# Mutations in a minibinder designed against the antirestriction protein ArdA

Target, ArdA from Clostridium (possibly a single domain of it): MFEIYIYNLGTYNTIYTSVTNLDELEDEIFKATNHGMNDYEVGILDYPYDFKVNDLHTLFKIAEDYQTRIEDVGALLHCFSDNEVIEILEKGKFYTIVDSDNEVNAFEEYANEYDIIEIPPHLENYIDYKSMMIDWQHNGLAVEHIGNGQYLIVDTW

Starting minibinder, 67 residues: EEPLTPEQEVLVALIIEILEASGDVNSQRAIFDAKKRVRKRAPGISKSEFALVFARALKIARRRQAQ

Computed backbone of the complex, before any changes:
């Protein structure tokens, strides 16, 4: 799933491979480093998702520890520190990923999809979602661009 | 680990029931539904009490699913 290279700093050889989880990553590193005898570097060549992360081990470890989809953990790590992501998952803060061209439309889709506001149908066109989003962001709602027309929304509680 | 009040224990049990019924205790839809249900059941709940009952319920539900 993730295309990676493992550069052996002891032999100067590079291995190109694919991994999907922590066990596969650790196994590939073990093989590439002469059973762990050498220092190494890991680089990500291709992502199966639209986020970027600094460290695959952290991504896979958190996903395993909290039994959370890799795509969700990766999106969270793209926008937040490791400790913030752990807090989100530990406390069960609601989050969602929304496909949209801009953050206001992403917020509107989130609000409608999850019935955040009960709006009579005849009033739907009168809602100022931009002002509502700004107010909620001042109260701690996160609306973060993760690239490729996607936004991560994290609720305060 | 801080002991829960009887009222908090009721909320924890409710959250666990909703999460386990979903088939995936980390389902964002299930978490959202549980939050909505807790707010309806305890409309005056503080943010800290809300976080406490959810953290406890998720810890239990995740442990059960992992077994």
């Amino acid at each position: 799933m993730f295309e990676i290279y493992i550069y052996n700093l002891g032999t100067y050889n590079t291995i190109y491979t694919s991994v999907t989880n922590l066990d596969e990553l650790e196994d590939e590193i073990f093989k590439a480093t002469n059973h762990g005898m050498n220092d190494y570097e890991v680089g990500i060549l291709d992502y199966p998702y639209d986020f970027k992360v600094n460290d695959l081990h952290t991504l896979f470890k958190i996903a395993e520890d909290y039994q959370t989809r890799i795509e969700d953990v990766g999106a969270l790590l793209h926008c937040f520190s490791d400790n913030e992501v752990i807090e989100i998952l530990e406390k069960g803060k609601f989050y969602t990923i929304v496909d949209s061209d801009n953050e206001v439309n992403a917020f509107e889709e989130y609000a409608n999809e999850y019935d955040i506001i009960e709006i009579p149908p005849h009033l739907e066109n009168y809602i100022d979602y931009k002002s509502m989003m700004i107010d909620w962001q001042h109260n701690g709602l996160a609306v973060e661009h993760i690239g490729n027309g996607q936004y991560l929304i994290v609720d305060t509680w | 680990e801080e002991p829960l009040t009887p009222e908090q224990e009721v909320l924890v049990a409710l959250i666990i029931e909703i999460l386990e019924a979903s088939g995936d205790v980390n389902s964002q839809r299930a978490i959202f539904d549980a939050k909505k249900r807790v707010r309806k059941r305890a409309p005056g709940i503080s943010k800290s009490e809300f976080a406490l009952v959810f953290a406890r319920a998720l810890k239990i539900a995740r442990r059960r699913q992992a077994q």

The site on ArdA comprised a stretch from Asp65 to Thr68, another from Leu89 to Tyr95 that ran from a helix through a loop into a strand, a patch formed by Glu113, Tyr114 and Ile116, and the chain's last residues, Thr156 and Trp157. The binder faced it mainly with its second and third helices. All structures and binding effects described here were predicted by computation, not measured experimentally. Each variant was made from, and compared with, the best design so far, termed the incumbent.

## Glutamine 28 to leucine and lysine 35 to threonine

Both mutations lay in the binder's second helix. Gln28 packed against the target's Phe94 and Tyr95 and hydrogen-bonded to the Tyr95 backbone. Lys35 bonded to the backbones of the target's Gly92 and Trp157 and lay against Lys93, Phe94 and Trp157.

Predicted binding was much weaker, and no reliable complex emerged. Leucine has no polar group and threonine is far shorter than lysine, so either could have cost backbone hydrogen bonds.

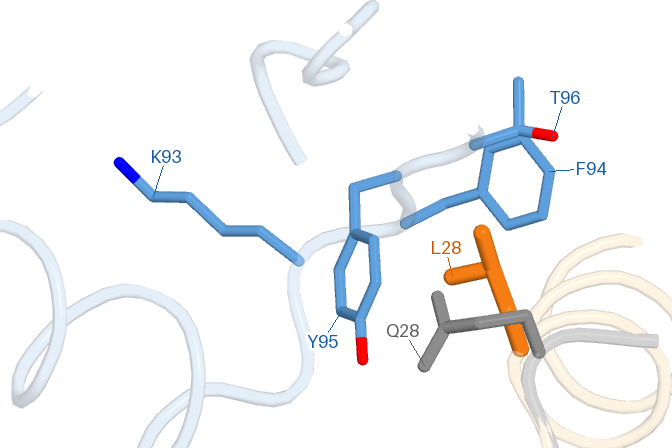
Glutamine 28 to leucine, laid onto the earlier design's pose near target Phe94 and Tyr95, with the old side chain gray, the new one orange and target residues blue. Throughout, dashed lines are the polar contacts of just the one model drawn; a bond that most other predictions lack is treated as absent in the text.

## Asparagine 26 to aspartate and glutamine 28 to proline

Asn26, in the loop before the binder's second helix, hydrogen-bonded to the backbones of the target's Tyr66 and Gln67. It was mutated together with Gln28, the partner of the target's Tyr95.

The calculation strongly disfavored the pair and could not place the binder with confidence. Aspartate lacks asparagine's hydrogen-bond donor, while proline removes the glutamine amide and can distort a helix. Their separate effects were unresolved.

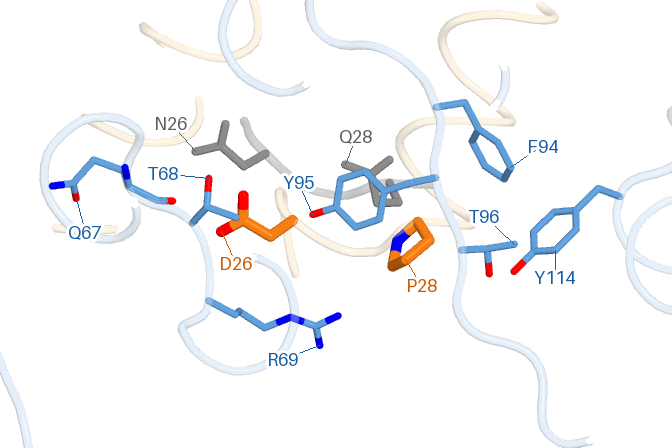
Asparagine 26 to aspartate and glutamine 28 to proline, with target Gln67, Thr68, Phe94 and Tyr95.

## Glutamine 28 to leucine

This variant changed only the binder's Gln28, which rested on the target's Phe94 and Tyr95 and bonded to that strand's backbone.

The mutation was predicted to diminish binding sharply, again leaving no dependable pose. It was therefore sufficient to account for the first variant's result. Leucine is similar in size and can pack against aromatic rings, which suggested that the missing ingredient was the amide's hydrogen bond.

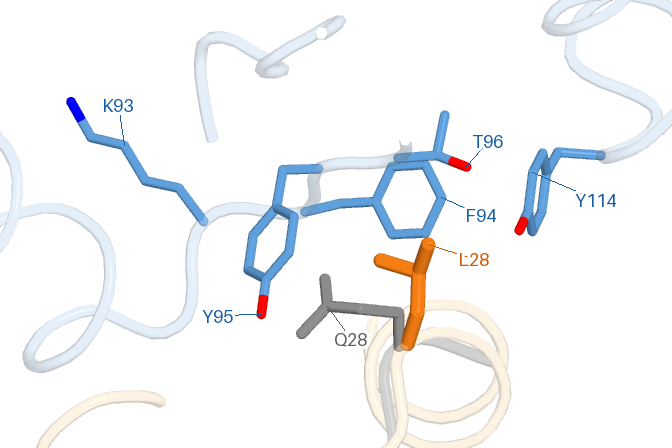
Glutamine 28 to leucine, laid onto the earlier design's pose beside target Phe94, Tyr95 and Tyr114.

## Arginine 39 to histidine and phenylalanine 54 to isoleucine

Arg39, in the binder's second helix, hydrogen-bonded to the backbone of the target's Trp157. Phe54, in the third helix, only grazed the target's Lys91.

Predicted binding fell steeply, and the binder's position became uncertain. Histidine may have been too short to reach Trp157, or the phenyl ring may have helped hold the binder's helices together. Neither mutation was tested alone.

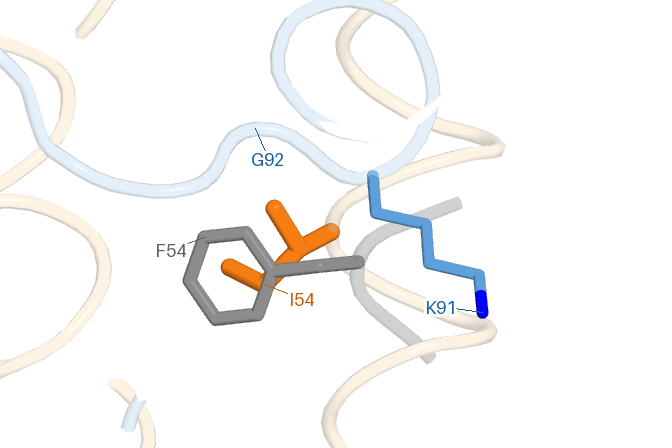
Phenylalanine 54 to isoleucine, with target Lys91 and Gly92.

## Alanine 51 to aspartate

Ala51, in the binder's third helix, rested its methyl group against the target's Lys91.

Aspartate was predicted to boost binding greatly, and this variant became the incumbent. Asp51 kept the packing and formed salt bridges with the target's Lys91 and Lys93. Pairing a carboxylate with these lysines was the likely source of the gain. Elsewhere, the binder's Ile31 met Phe94, and its Lys47 bonded to the Thr156 backbone while approaching the like-charged Lys93. The binder's Lys35 lost contact with Trp157.

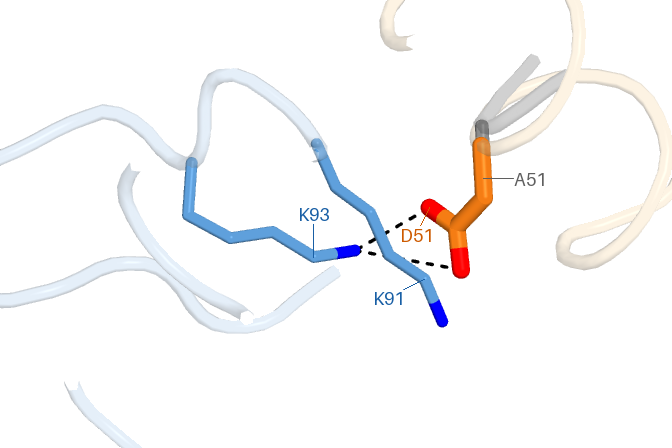
Alanine 51 to aspartate, with target Lys91 and Lys93.

## Glutamine 28 to phenylalanine and phenylalanine 32 to serine

Phe32 sat one helical turn from the binder's Gln28, against a hydrophobic patch made of the target's Phe94, Tyr114 and Ile116. Gln28 still held the Tyr95 backbone.

The calculation heavily disfavored this combination, and the binder adopted a different pose. Phe28 lay against the target's Phe94, Thr96, Val98, Glu109, Tyr110, Glu113 and Tyr114, while Ser32 touched Tyr114 and bonded to its backbone. These contacts apparently could not replace the Tyr95 hydrogen bond and the ring that had covered the patch.

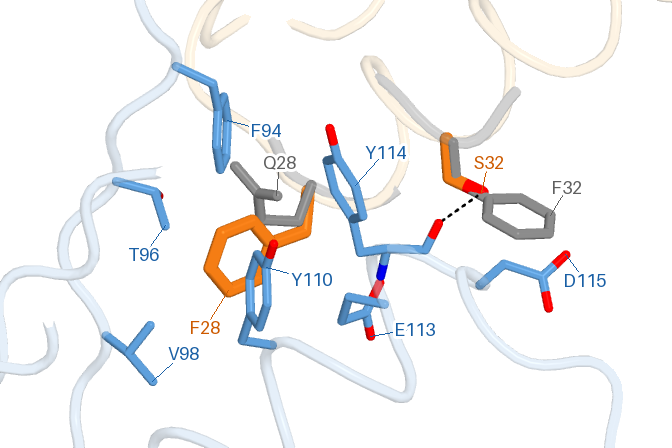
Glutamine 28 to phenylalanine and phenylalanine 32 to serine, with the old binder laid onto the new pose near target Phe94, Tyr110 and Tyr114.

## Glutamine 28 to serine and alanine 55 to aspartate

Ala55, in the binder's third helix, packed against the target's Lys91. It was replaced along with Gln28, which contacted the target's Phe94 and Tyr95.

Predicted binding was far weaker, with no trustworthy arrangement of the chains. Serine can form hydrogen bonds but was probably too short to stand in for glutamine. Whether a second aspartate near Lys91 helped or hurt could not be determined.

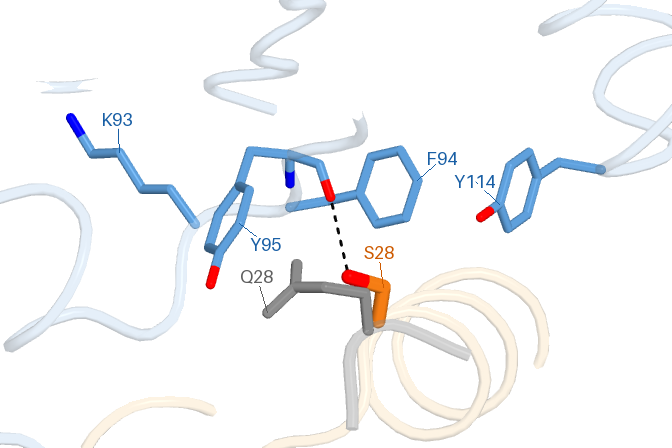
Glutamine 28 to serine, with target Phe94, Tyr95 and Tyr114.

## Serine 46 to glutamate and lysine 47 to glutamine

Ser46, in the loop before the binder's third helix, brushed the target's Trp157. The neighboring Lys47 packed against Trp157 and bonded to the Thr156 backbone, although it lay near the target's positive Lys93.

Together, the mutations were predicted to diminish binding substantially. Glu46 made no consistent contact, and Gln47 only skimmed Lys93 and Trp157. The binder's Ala55 also left Lys91, and its Arg62 lost a bond to Gln67. Any relief of repulsion seemed to be outweighed by the looser hold on the target's chain end.

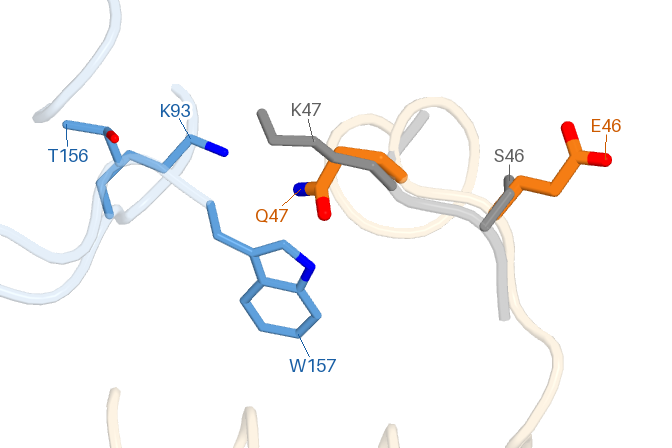
Serine 46 to glutamate and lysine 47 to glutamine, with target Lys93, Thr156 and Trp157.

## Phenylalanine 32 to leucine and aspartate 51 to glutamate

The binder's Phe32 covered the target's Phe94, Tyr114 and Ile116, and its Asp51 paired with Lys91 and Lys93. Both substitutions preserved the side chain's chemical class.

Predicted binding was weaker. Leu32 touched the same patch, but Glu51 kept its salt bridge only with Lys91. The binder's Ile31 and Lys35 lost their packing on Phe94, and Lys35 returned to Trp157. Thinner coverage of Phe94 or a less well-placed carboxylate could each have contributed.

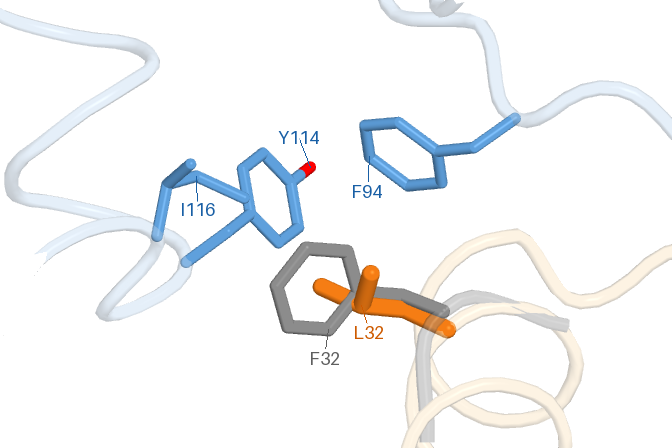
Phenylalanine 32 to leucine, with target Phe94, Tyr114 and Ile116.

## Glutamine 28 to arginine and lysine 47 to arginine

The binder's Gln28 bonded to the target's Tyr95 backbone, while its Lys47 engaged Thr156 and Trp157 close to Lys93.

The double mutant was strongly disfavored by the calculation. Arg47 reproduced the lysine's contacts. Arg28 packed against Tyr95 and Thr96, but lost the backbone bond and came near the target's like-charged Arg69. The binder's Ile31 and Ala55 also lost their packing. Position 28 was thus the likelier cause, though it was not isolated.

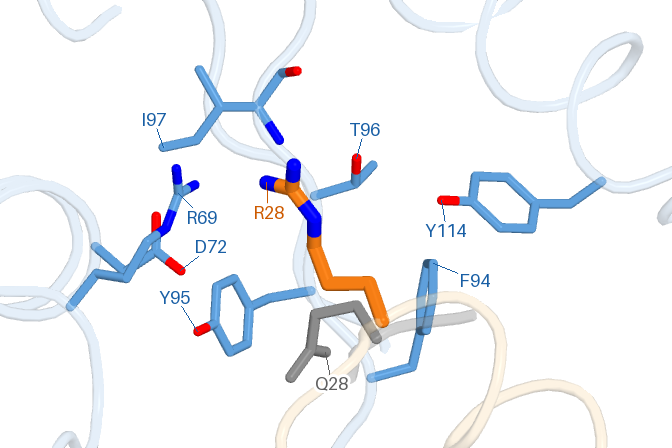
Glutamine 28 to arginine, with target Arg69, Phe94, Tyr95 and Thr96.

## Asparagine 26 to alanine and lysine 35 to arginine

The binder's Asn26 bonded to the backbones of the target's Tyr66 and Gln67. In the incumbent, Lys35 bonded to the Gly92 backbone and packed against Lys93 and Phe94.

Predicted binding was stronger, and both mutations were carried forward in a new incumbent. Ala26 made only glancing contact with Gln67 and Thr68, whereas Arg35 bonded to the backbones of Lys91, Gly92 and Trp157. The binder's Phe54 settled against Gly92, although the Ile31–Phe94, Lys47–Thr156 and Asp51–Lys93 contacts between binder and target lapsed. Arginine's broad guanidinium group can donate to several backbone oxygens at once, a plausible explanation, but alanine's share remained unknown.

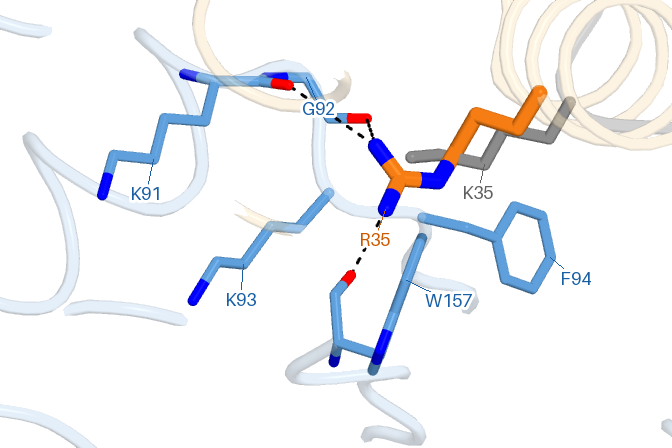
Lysine 35 to arginine, with target Lys91, Gly92 and Trp157.

## Glutamine 28 to arginine and arginine 62 to glutamate

Arg62, late in the binder's third helix, packed against the target's Tyr66 and bonded to the backbones of Tyr66 and Leu89, while its own backbone bonded to Gln67. Gln28 remained on the target's Phe94 and Tyr95.

The pair was predicted to diminish binding severely, and no credible pose was found. Each mutation removed a side chain that bonded to the target's backbone, so either might have been responsible.

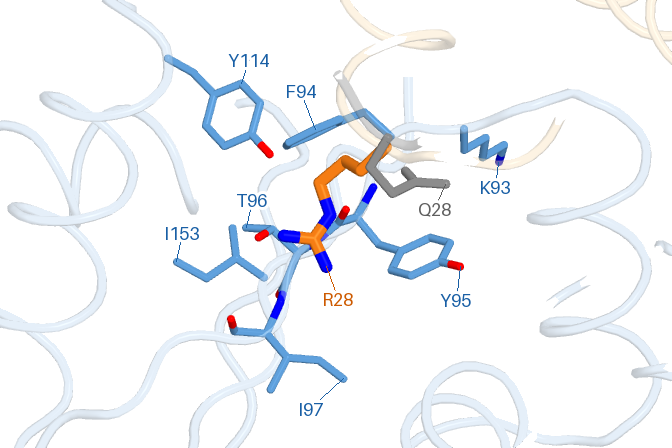
Glutamine 28 to arginine, laid onto the earlier design's pose near target Phe94, Tyr95 and Thr96.

## Phenylalanine 32 to methionine

This mutation placed a flexible hydrophobic side chain where the binder's Phe32 ring met the target's Phe94, Tyr114 and Ile116.

Predicted binding was essentially unchanged, and the incumbent was retained. Met32 covered the same residues, suggesting that the patch did not require an aromatic partner. The binder's Lys36 gained a bond to the Tyr114 backbone, while Arg35 lost its bond to Lys91 and Phe54 left Gly92.

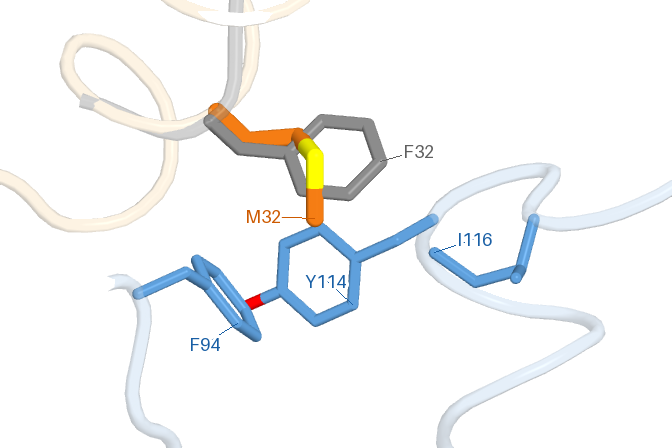
Phenylalanine 32 to methionine, with target Phe94, Tyr114 and Ile116.

## Phenylalanine 50 to leucine

Phe50, in the binder's third helix, packed against the target's Trp157.

The calculation showed no clear preference, so phenylalanine stayed. Leu50 still lay against Trp157, and hydrophobic contact there appeared sufficient without a ring. The binder's Val25 and Ile31 gained packing on Gln67 and Phe94, respectively, but Phe54 left Gly92 and Arg35 approached the positive Lys93.

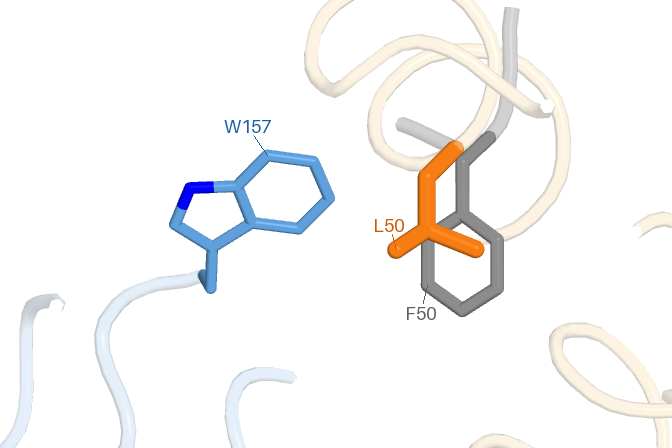
Phenylalanine 50 to leucine, with target Trp157.

## Arginine 35 to leucine

The binder's Arg35 linked the backbones of the target's Lys91, Gly92 and Trp157 through hydrogen bonds.

With leucine, predicted binding was much weaker. Leu35 had no lasting contact with the target, and the binder's Phe54 lost Gly92 while its Lys47 neared the like-charged Lys91. New packing by Val25 and Ala26 did not compensate. Position 35 appeared to need both reach and hydrogen-bond donors.

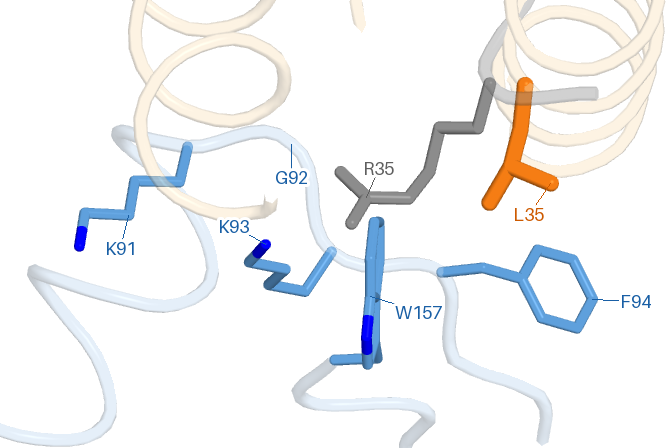
Arginine 35 to leucine, with target Lys91, Gly92 and Trp157.

## Arginine 62 to glutamate

Here the charge was reversed at the binder's Arg62 alone, the residue that engaged the target's Tyr66, Gln67 and Leu89.

The calculation disfavored it by a wide margin and yielded no reliable complex. Glutamate cannot donate hydrogen bonds to backbone oxygens, and the nearby target residues Asp65 and Glu90 may have repelled it. This mutation was enough to explain the earlier loss when it was paired with Arg28.

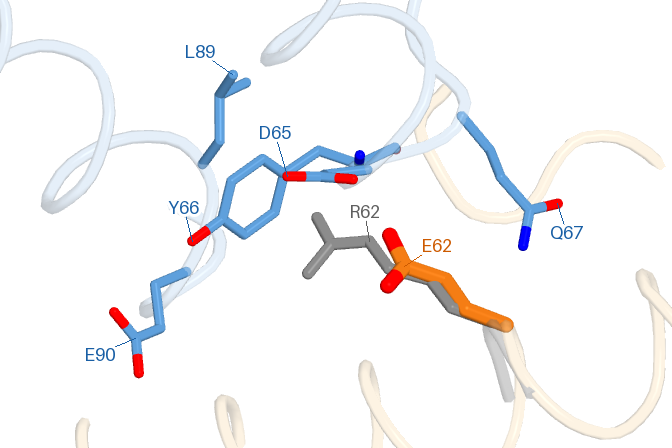
Arginine 62 to glutamate, laid onto the earlier design's pose near target Asp65, Tyr66, Leu89 and Glu90.

## The resulting design and the target's preferences

The best design carried asparagine 26 to alanine, lysine 35 to arginine and alanine 51 to aspartate. Its predicted binding was far stronger than that of the starting design, and its interface was modelled with confidence.

Final sequence: EEPLTPEQEVLVALIIEILEASGDVASQRAIFDARKRVRKRAPGISKSEFDLVFARALKIARRRQAQ

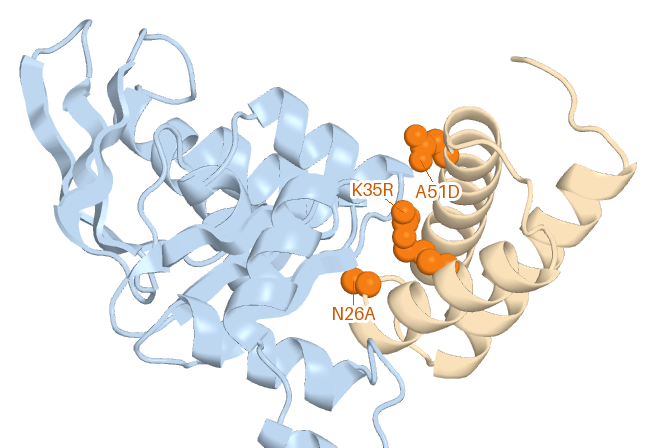
The final complex, with the target pale blue, the binder pale orange and the side chains that differ from the start as orange spheres.

The predictions favored binder side chains that donate hydrogen bonds to ArdA's exposed backbone: glutamine at 28 for Tyr95, arginine at 35 for Lys91, Gly92 and Trp157, and arginine at 62 for Tyr66 and Leu89. They also favored aspartate at 51, beside the target's Lys91. Hydrophobic residues suited position 32, against Phe94, Tyr114 and Ile116, and position 50, against Trp157, with methionine and leucine, respectively, doing about as well as phenylalanine. The binder's Arg29 paired with Glu113 and its Gln65 bonded to Gln67, but neither was varied.

The clearest changes to avoid, according to the calculations, were leucine at 28 or 35 and glutamate at 62. Every variant that replaced Gln28 was strongly disfavored. Shortening the binder's Arg39 or Lys47 beside the target's Trp157, or changing its Phe54, also accompanied large predicted losses, although only in combination with another mutation.